Designing a nanobody against the phosphate transport regulator

The target here was the phosphate transport regulator, and the sequence used may be only one domain of it. The site lay on helices and combined three kinds of surface: acids at Glu50, Glu52, Asp56, Asp91 and Asp98; histidines at His42, His53, His60 and His94; and a greasy strip of Val45, Leu46, Val49, Leu101 and Leu102.

Target sequence: MAKFSIIPKEEKFFDLIEVSAANMVKAAEALKDLVENWGEIHEKVLKIVELEHAGDSVTHQIIAMLHRSFVTPFDREDIALLAHSMDDVVDFIHSAADYMLLYKVGQPGGRVRELAGIILEATKEVAAAAPKLRQKAGLKQLLEHCIEINRLENLADQAYRSALVELFEEYDMVDIIKWREIYDSMESATDRCEDVANVFEGVALKNA

The binder was a nanobody, a single antibody domain that makes contact mainly through three loops, CDR1 to CDR3. Residues are numbered sequentially along each chain shown, so nanobody numbers may differ from the standard antibody schemes.

Starting nanobody: EVQLVESGGGLVQAGGSLRLSCVASGIIISLHNIAWYRQPPGNERDWVATIYRDLAGYADSVKGRFTVSRDNAKNTLYLQMNSLEPEDTATYYCWDKNTDIWGQGTLVTVSS

Folding the sequences together gives this model.
Amino acid sequence: MAKFSIIPKEEKFFDLIEVSAANMVKAAEALKDLVENWGEIHEKVLKIVELEHAGDSVTHQIIAMLHRSFVTPFDREDIALLAHSMDDVVDFIHSAADYMLLYKVGQPGGRVRELAGIILEATKEVAAAAPKLRQKAGLKQLLEHCIEINRLENLADQAYRSALVELFEEYDMVDIIKWREIYDSMESATDRCEDVANVFEGVALKNA
Amino acid sequence: EVQLVESGGGLVQAGGSLRLSCVASGIIISLHNIAWYRQPPGNERDWVATIYRDLAGYADSVKGRFTVSRDNAKNTLYLQMNSLEPEDTATYYCWDKNTDIWGQGTLVTVSS
């Protein structure tokens, strides 16, 4: 009896974390679709808004469980930070899409598509890493995912810096202001993926 | 001081309609990302609907039945709930994502 009933609460924390990570991938896919298949912009941005709120709901569930749980599978502060960091990735994806709609920008260029691709790969890596949290044998693999997420963040930083140079050399001031805000949001999304990786790393080291 | 005050809840028969209101103070509602959530008895809070700028989004479970709207002059968010089902029974909250402030909620009970 006890063996079959002893895990539901602990499993639910891991389940919700994995749901949040999967939602983050969907948001990144929607952003990539928006910038690569430029059209139906209102509908595509609405999809991202809906994914942002779906992610918010999962985050609230994780935090509510923390408040009512006497025992947690790992450090409460790490669970909260992980939940909020994943939520922030989706928030910055949404901000980028929202600015594209708000500022009525034209067809996104190659740098925008490059950054959207990197964001997607980073979120996929986070989603691949998340199941390793509940697996003692998976903690080494968790650290390997963290290395890849850090590499992807470095690639995004390089693409971001190149995009800024192109903006200042080739665009007028109004377009520079608009696109700088969008690029800042996109680069911030990869920064938040790196924050998730840092939490993963801390959890792996504390529980090894 | 930011406050969100929900009203309009009550008892309604299945198939009926209700309109909820969320009156905001301390913020300009049109500049914030504000949403309706609900908490069914014994369950977690779930997202229901949002309106942000010109975009209105809905959870799958309420699409086509619920409509969110905003009156900027009254600083009020509305939720029109049609074709209500017993599964819609919950305490309904509004939440401002920008300030992380919740209202106190309004109870909706849908009887069969």

All structures here were computed, not measured, and a computer model also judged whether each change strengthened, weakened or kept the predicted binding.

In the starting model, the binder's CDR1 residue Asn33 hydrogen-bonded to target Glu52 and His53. From CDR2, Thr50 met His53, Tyr52 lay against His94, Arg53 paired with Asp98, and Leu55 covered His42 and Val45. From CDR3, Trp95 rested on Asp56 and His60, while Lys97 formed salt bridges with Glu52, Asp56 and Asp91. Framework residues Glu44 and Lys63 paired with Arg68 and Glu50. This was the first current lead, and each variant was compared with the lead of its moment.

1. The first variant carried two CDR2 mutations, Leu55→Gly and Tyr58→Trp. By the score it was far inferior, and the lead stayed. Leu55 had covered target His42 and Val45, while Tyr58 only grazed Glu50. With both changed, the model could no longer place the nanobody with confidence. Glycine has no side chain to cover a greasy patch, which may have contributed, but the pair was never separated.

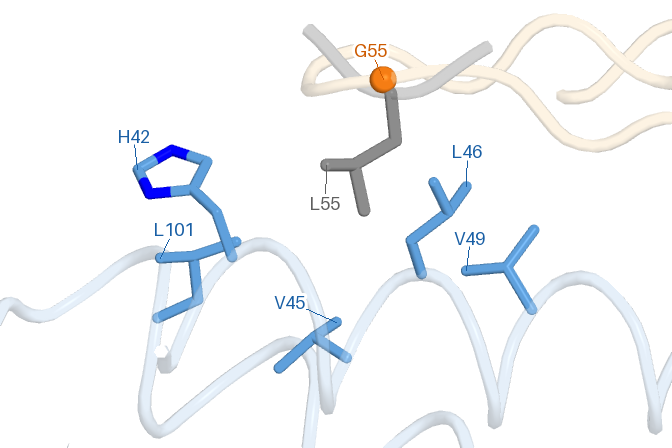
Leu55→Gly laid onto the earlier design's pose, with the old side chain in gray, the new one in orange and target residues His42, Val45, Leu46, Val49 and Leu101 in blue. These views use one predicted model apiece and draw its polar contacts as dashes; a bond that most other predictions lack is treated as absent in the text.

2. Next came a single CDR1 mutation, Asn33→Arg. The modelled interface deteriorated badly, so the lead was kept. Asn33 had hydrogen-bonded to target Glu52 and His53; with arginine there, no dependable placement emerged. Arginine's charge should suit Glu52, so its much greater length is the likelier problem.

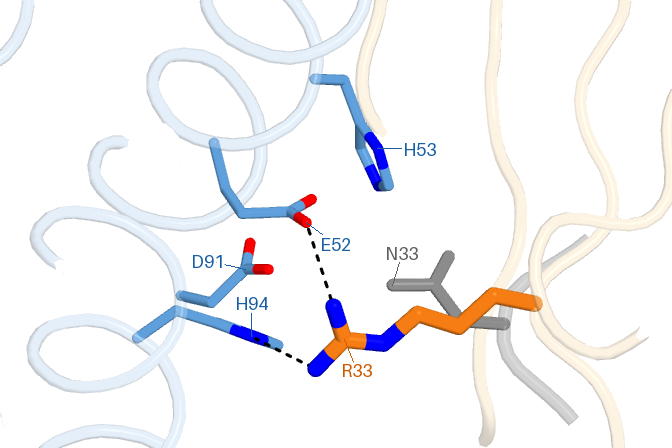
Asn33→Arg in close-up, with target residues Glu52, His53, Asp91 and His94.

3. The same position was then given a milder mutation, Asn33→Gln. This variant was much less likely to bind, by the model, and the lead did not change. Glutamine keeps asparagine's amide group but is one carbon longer. Even so, the predicted position became unreliable and the contacts with Glu52 and His53 could not be counted on. That again suggests there was little spare room.

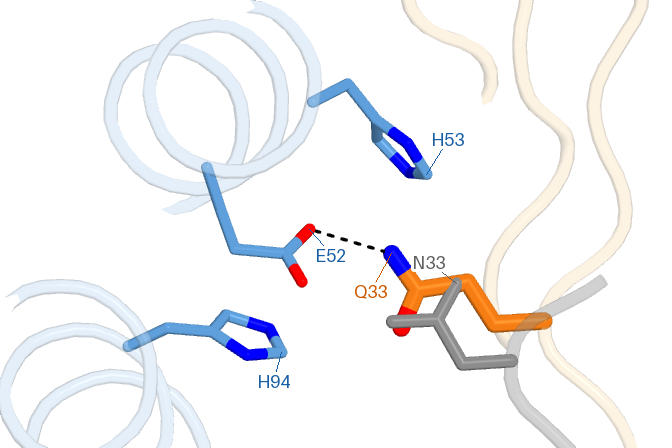
Asn33→Gln in close-up, with target residues Glu52, His53 and His94.

4. In CDR2, the mutation was Thr50→Arg. It left the variant far inferior by the score, and the lead stood. Thr50 had both hydrogen-bonded to and packed against target His53. Once arginine replaced it, the model offered no trustworthy arrangement. A long, charged side chain was probably too bulky for a place that a small polar one had filled.

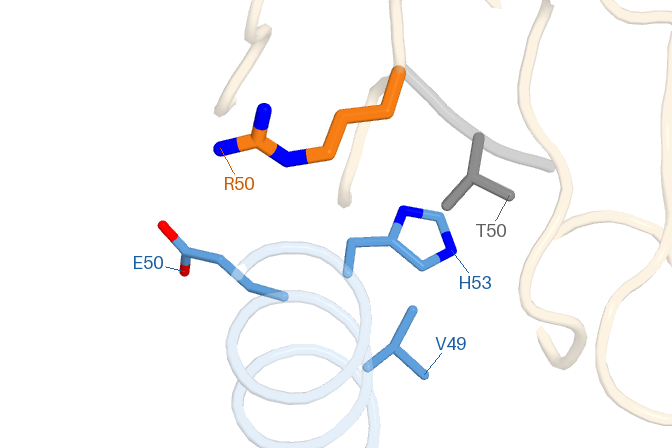
Thr50→Arg in close-up, with target residues Val49, Glu50 and His53.

5. Back in CDR1, the mutation was Asn33→Asp. The modelled interface improved greatly, and this variant became the current lead. Asp33 kept the hydrogen bond to target His53 but lost the one to Glu52, whose like charge now sat close by. Elsewhere, the backbone of Arg45 gained a hydrogen bond to Gln61, and Leu55 let go of Val45. Aspartate is about the size of asparagine, and its negative charge may suit His53 well enough to outweigh the repulsion from Glu52.

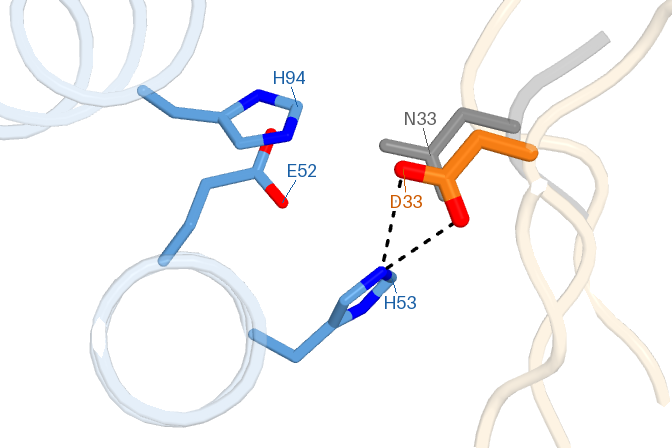
Asn33→Asp in close-up, with target residues Glu52, His53 and His94.

6. With Asp33 in place, a double variant changed neighbors in CDR2, Tyr52→His and Arg53→Gly. It was much less likely to bind, by the model, and was not carried forward. In the lead, Tyr52 packed on target His94 and Asp98 and hydrogen-bonded to Asp98, while Arg53 formed a salt bridge with Asp98 and lay on Leu102. After the change the predicted pose was no longer credible. Losing arginine's positive charge beside Asp98 plausibly hurt, though the two mutations cannot be told apart.

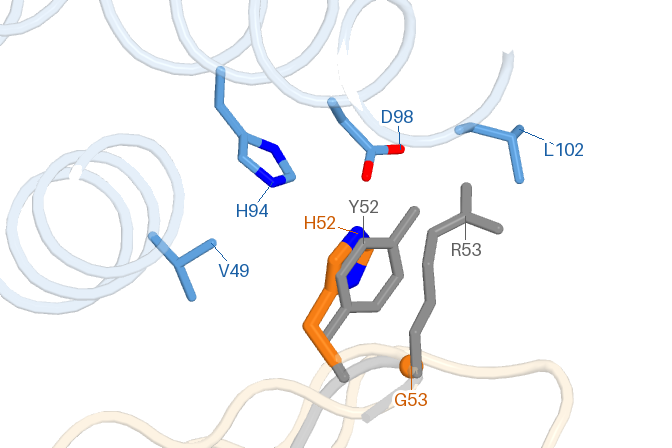
Tyr52→His and Arg53→Gly laid onto the earlier design's pose, with target residues Val49, His94, Asp98 and Leu102.

7. At the far end of CDR2, the mutation was Tyr58→Arg. By the score the variant was superior, and it became the current lead, now carrying Asp33 and Arg58. The listed contact did not change: before and after, the backbone of residue 58 hydrogen-bonded to target Glu50. The contacts therefore do not explain the gain. A positive charge near an acid may have helped.

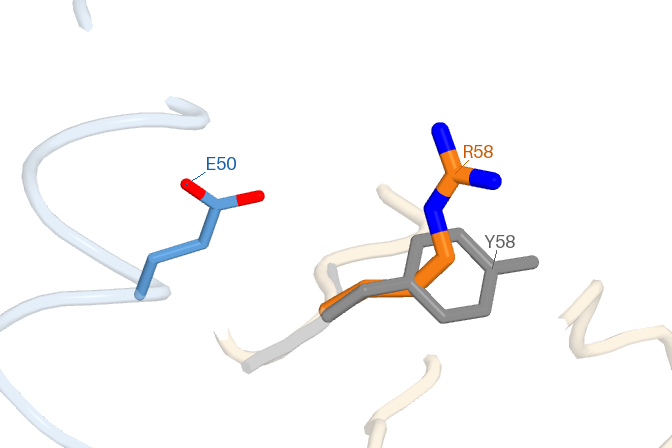
Tyr58→Arg in close-up, with target residue Glu50.

8. Position 50 was revisited with Thr50→Asn. The modelled interface deteriorated, and the lead was retained. Asn50 itself still hydrogen-bonded to and packed on target His53, just as threonine had. What disappeared was nearby: Tyr52 lost its contacts with His94 and Asp98. That loss may account for the result, although why it followed from this mutation is not clear.

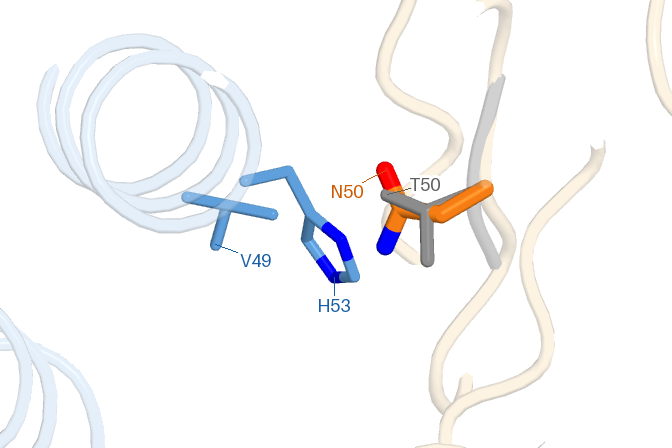
Thr50→Asn in close-up, with target residues Val49 and His53.

9. At position 55 the mutation was Leu55→Ile. Despite the close similarity of the two residues, the variant was far inferior by the score, and the lead remained. Leu55 had packed on target Leu46; Ile55 touched Leu46, Val49 and Leu101, a larger greasy contact. Tyr52, however, lost its packing and hydrogen bond with Asp98. Isoleucine's different branching may have disturbed the loop, at a cost the extra contacts did not repay.

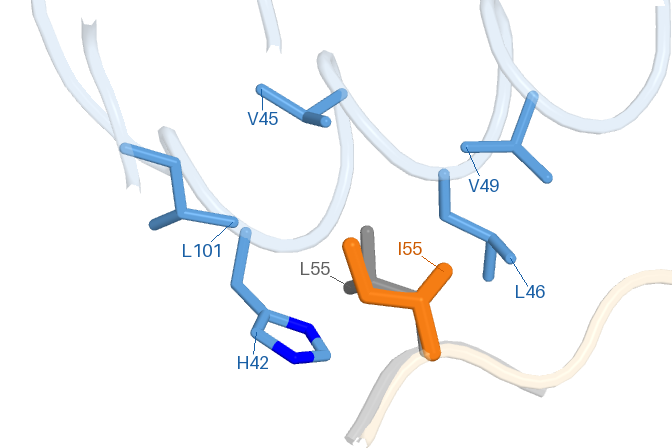
Leu55→Ile in close-up, with target residues His42, Val45, Leu46, Val49 and Leu101.

10. A CDR1 mutation, Leu31→Ser, followed. The variant was about as likely to bind as the lead, by the model, and the lead was left as it was. Neither leucine nor serine made a lasting contact with the target, so swapping a greasy side chain for a small polar one probably had little to act on.

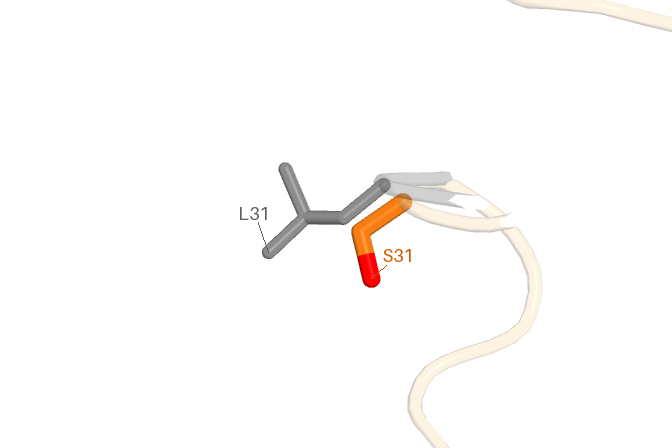
Leu31→Ser in close-up, with no target residue near enough to be drawn.

11. Also in CDR1, the mutation was Ala35→Pro. The score hardly moved, and the lead was not replaced. Ala35 had only brushed target His53, whereas Pro35 packed against it. Tyr52 moved onto Val45, Leu46 and Val49 but left His94, Thr50 lost its hydrogen bond to His53, and Lys97 stopped packing on Glu52. These gains and losses may roughly have cancelled out.

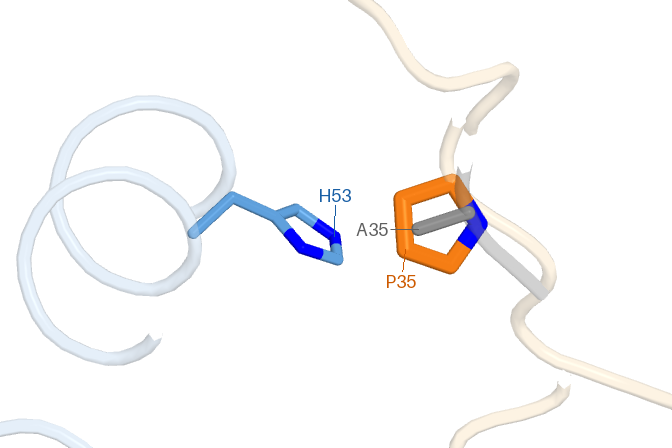
Ala35→Pro in close-up, with target residue His53.

12. Another double variant joined Leu55→Asn in CDR2 to Trp95→Tyr in CDR3. The modelled interface deteriorated severely, and the lead held. Leu55 had packed on target Leu46, and Trp95 on Asp56 and His60; afterwards neither set of contacts could be placed reliably. A polar asparagine is poorly matched to a greasy patch, but the smaller aromatic ring at 95 may equally have been to blame.

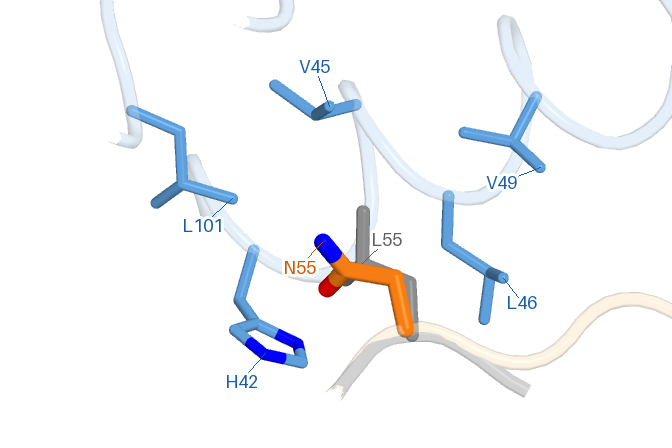
Leu55→Asn laid onto the earlier design's pose, with target residues His42, Val45, Leu46, Val49 and Leu101.

13. The next pair was Asp33→His in CDR1 and Asp54→Arg in CDR2. By the score this variant was far inferior, and neither mutation was kept. Asp33 had hydrogen-bonded to target His53 close to Glu52, while Asp54 barely reached His42. The altered nanobody had no convincing predicted placement. Replacing the acid at 33 with a bulkier ring may have mattered, but the share of each mutation is unknown.

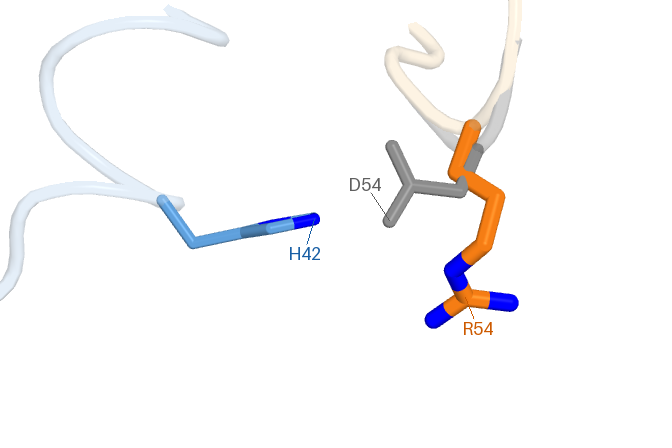
Asp54→Arg laid onto the earlier design's pose, with target residue His42.

14. Two CDR2 mutations were then combined, Thr50→Asn and Asp54→Glu. The variant was less likely to bind, by the model, so the lead stayed in place. Asn50 preserved both contacts with target His53, Glu54 lost the faint touch on His42, and Leu55 gained Val45. Tyr52 again lost its packing and hydrogen bond with Asp98, which may have outweighed that gain.

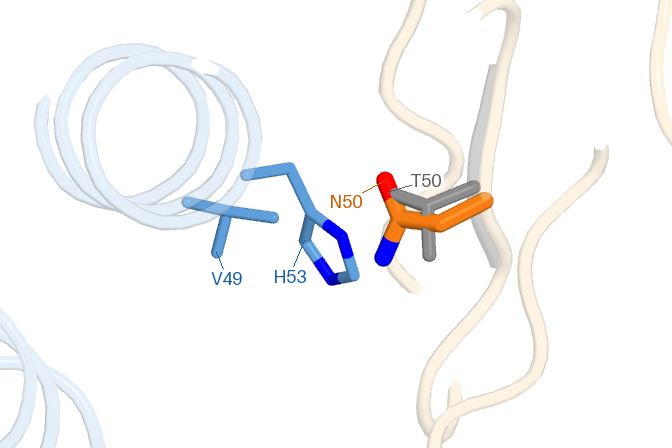
Thr50→Asn in close-up, with target residues Val49 and His53.

15. Thr50→Asn appeared once more, this time with Ile28→Thr in CDR1. The modelled interface improved, and the variant became the current lead. Residue 28 made no steady target contact before or after, and Asn50 kept threonine's contacts with His53. Lys97 lost its packing on Glu52, yet Tyr52 kept its hold on Asp98. The contacts do not explain the gain. Since Thr50→Asn alone had scored worse, its value seems to depend on its partner, but Ile28→Thr was never tried by itself.

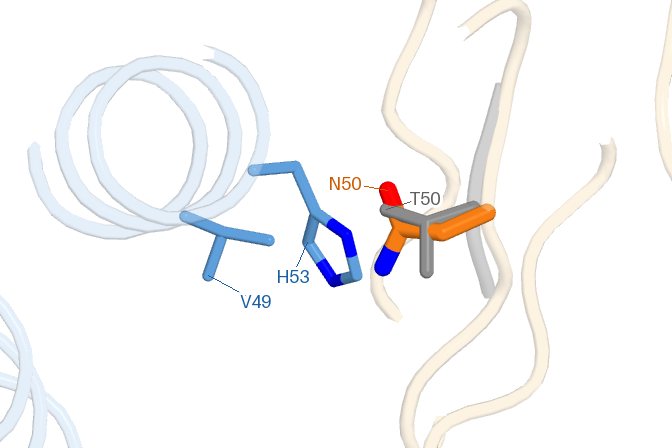
Thr50→Asn in close-up, with target residues Val49 and His53.

That last variant was the best overall, and was predicted to be far superior to the starting nanobody. It carried Ile28→Thr, Asn33→Asp, Thr50→Asn and Tyr58→Arg.

Final nanobody: EVQLVESGGGLVQAGGSLRLSCVASGITISLHDIAWYRQPPGNERDWVANIYRDLAGRADSVKGRFTVSRDNAKNTLYLQMNSLEPEDTATYYCWDKNTDIWGQGTLVTVSS

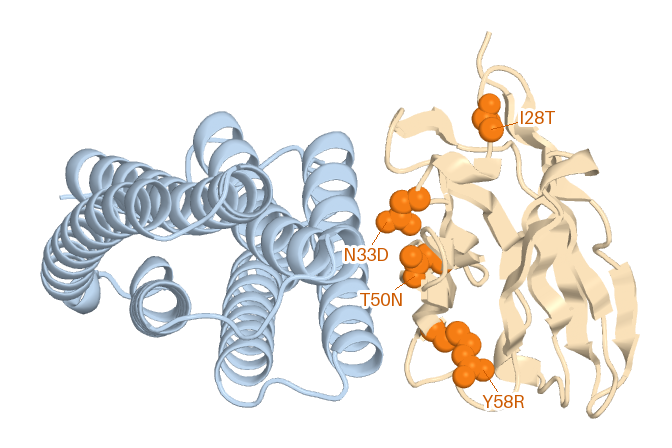
The whole final complex, with the target in pale blue, the nanobody in pale orange and the side chains that differ from the start as orange spheres.

What does this target want from a binder? At position 33, the predictions favor a short acid facing His53; the longer arginine and glutamine fared badly, as did histidine when paired with another change. Position 50 favors a small polar residue that can hold His53. Threonine served well, asparagine paid off only alongside Ile28→Thr, and arginine should be avoided.

Leucine is the favored residue at 55, over the greasy strip. Isoleucine failed by itself, while glycine and asparagine failed only in pairs, so the evidence against those two is weaker. Tyr52 and Arg53 are best kept for their contacts with Asp98, though they were only changed together. Arginine is favored at 58, near Glu50, for reasons the contacts leave open.

Trp95 on His60 and Asp56 also looks worth keeping, although its one replacement came with a change at 55. Lys97 and Lys63, facing acids, and Glu44, facing Arg68, have well-matched charges but were never tested. Positions 31 and 35 tolerated change, with no predicted benefit. Overall, the predictions favor compact polar groups around His53, positive charge toward the acids and a leucine on the greasy strip, and they warn against long side chains at 33 and 50.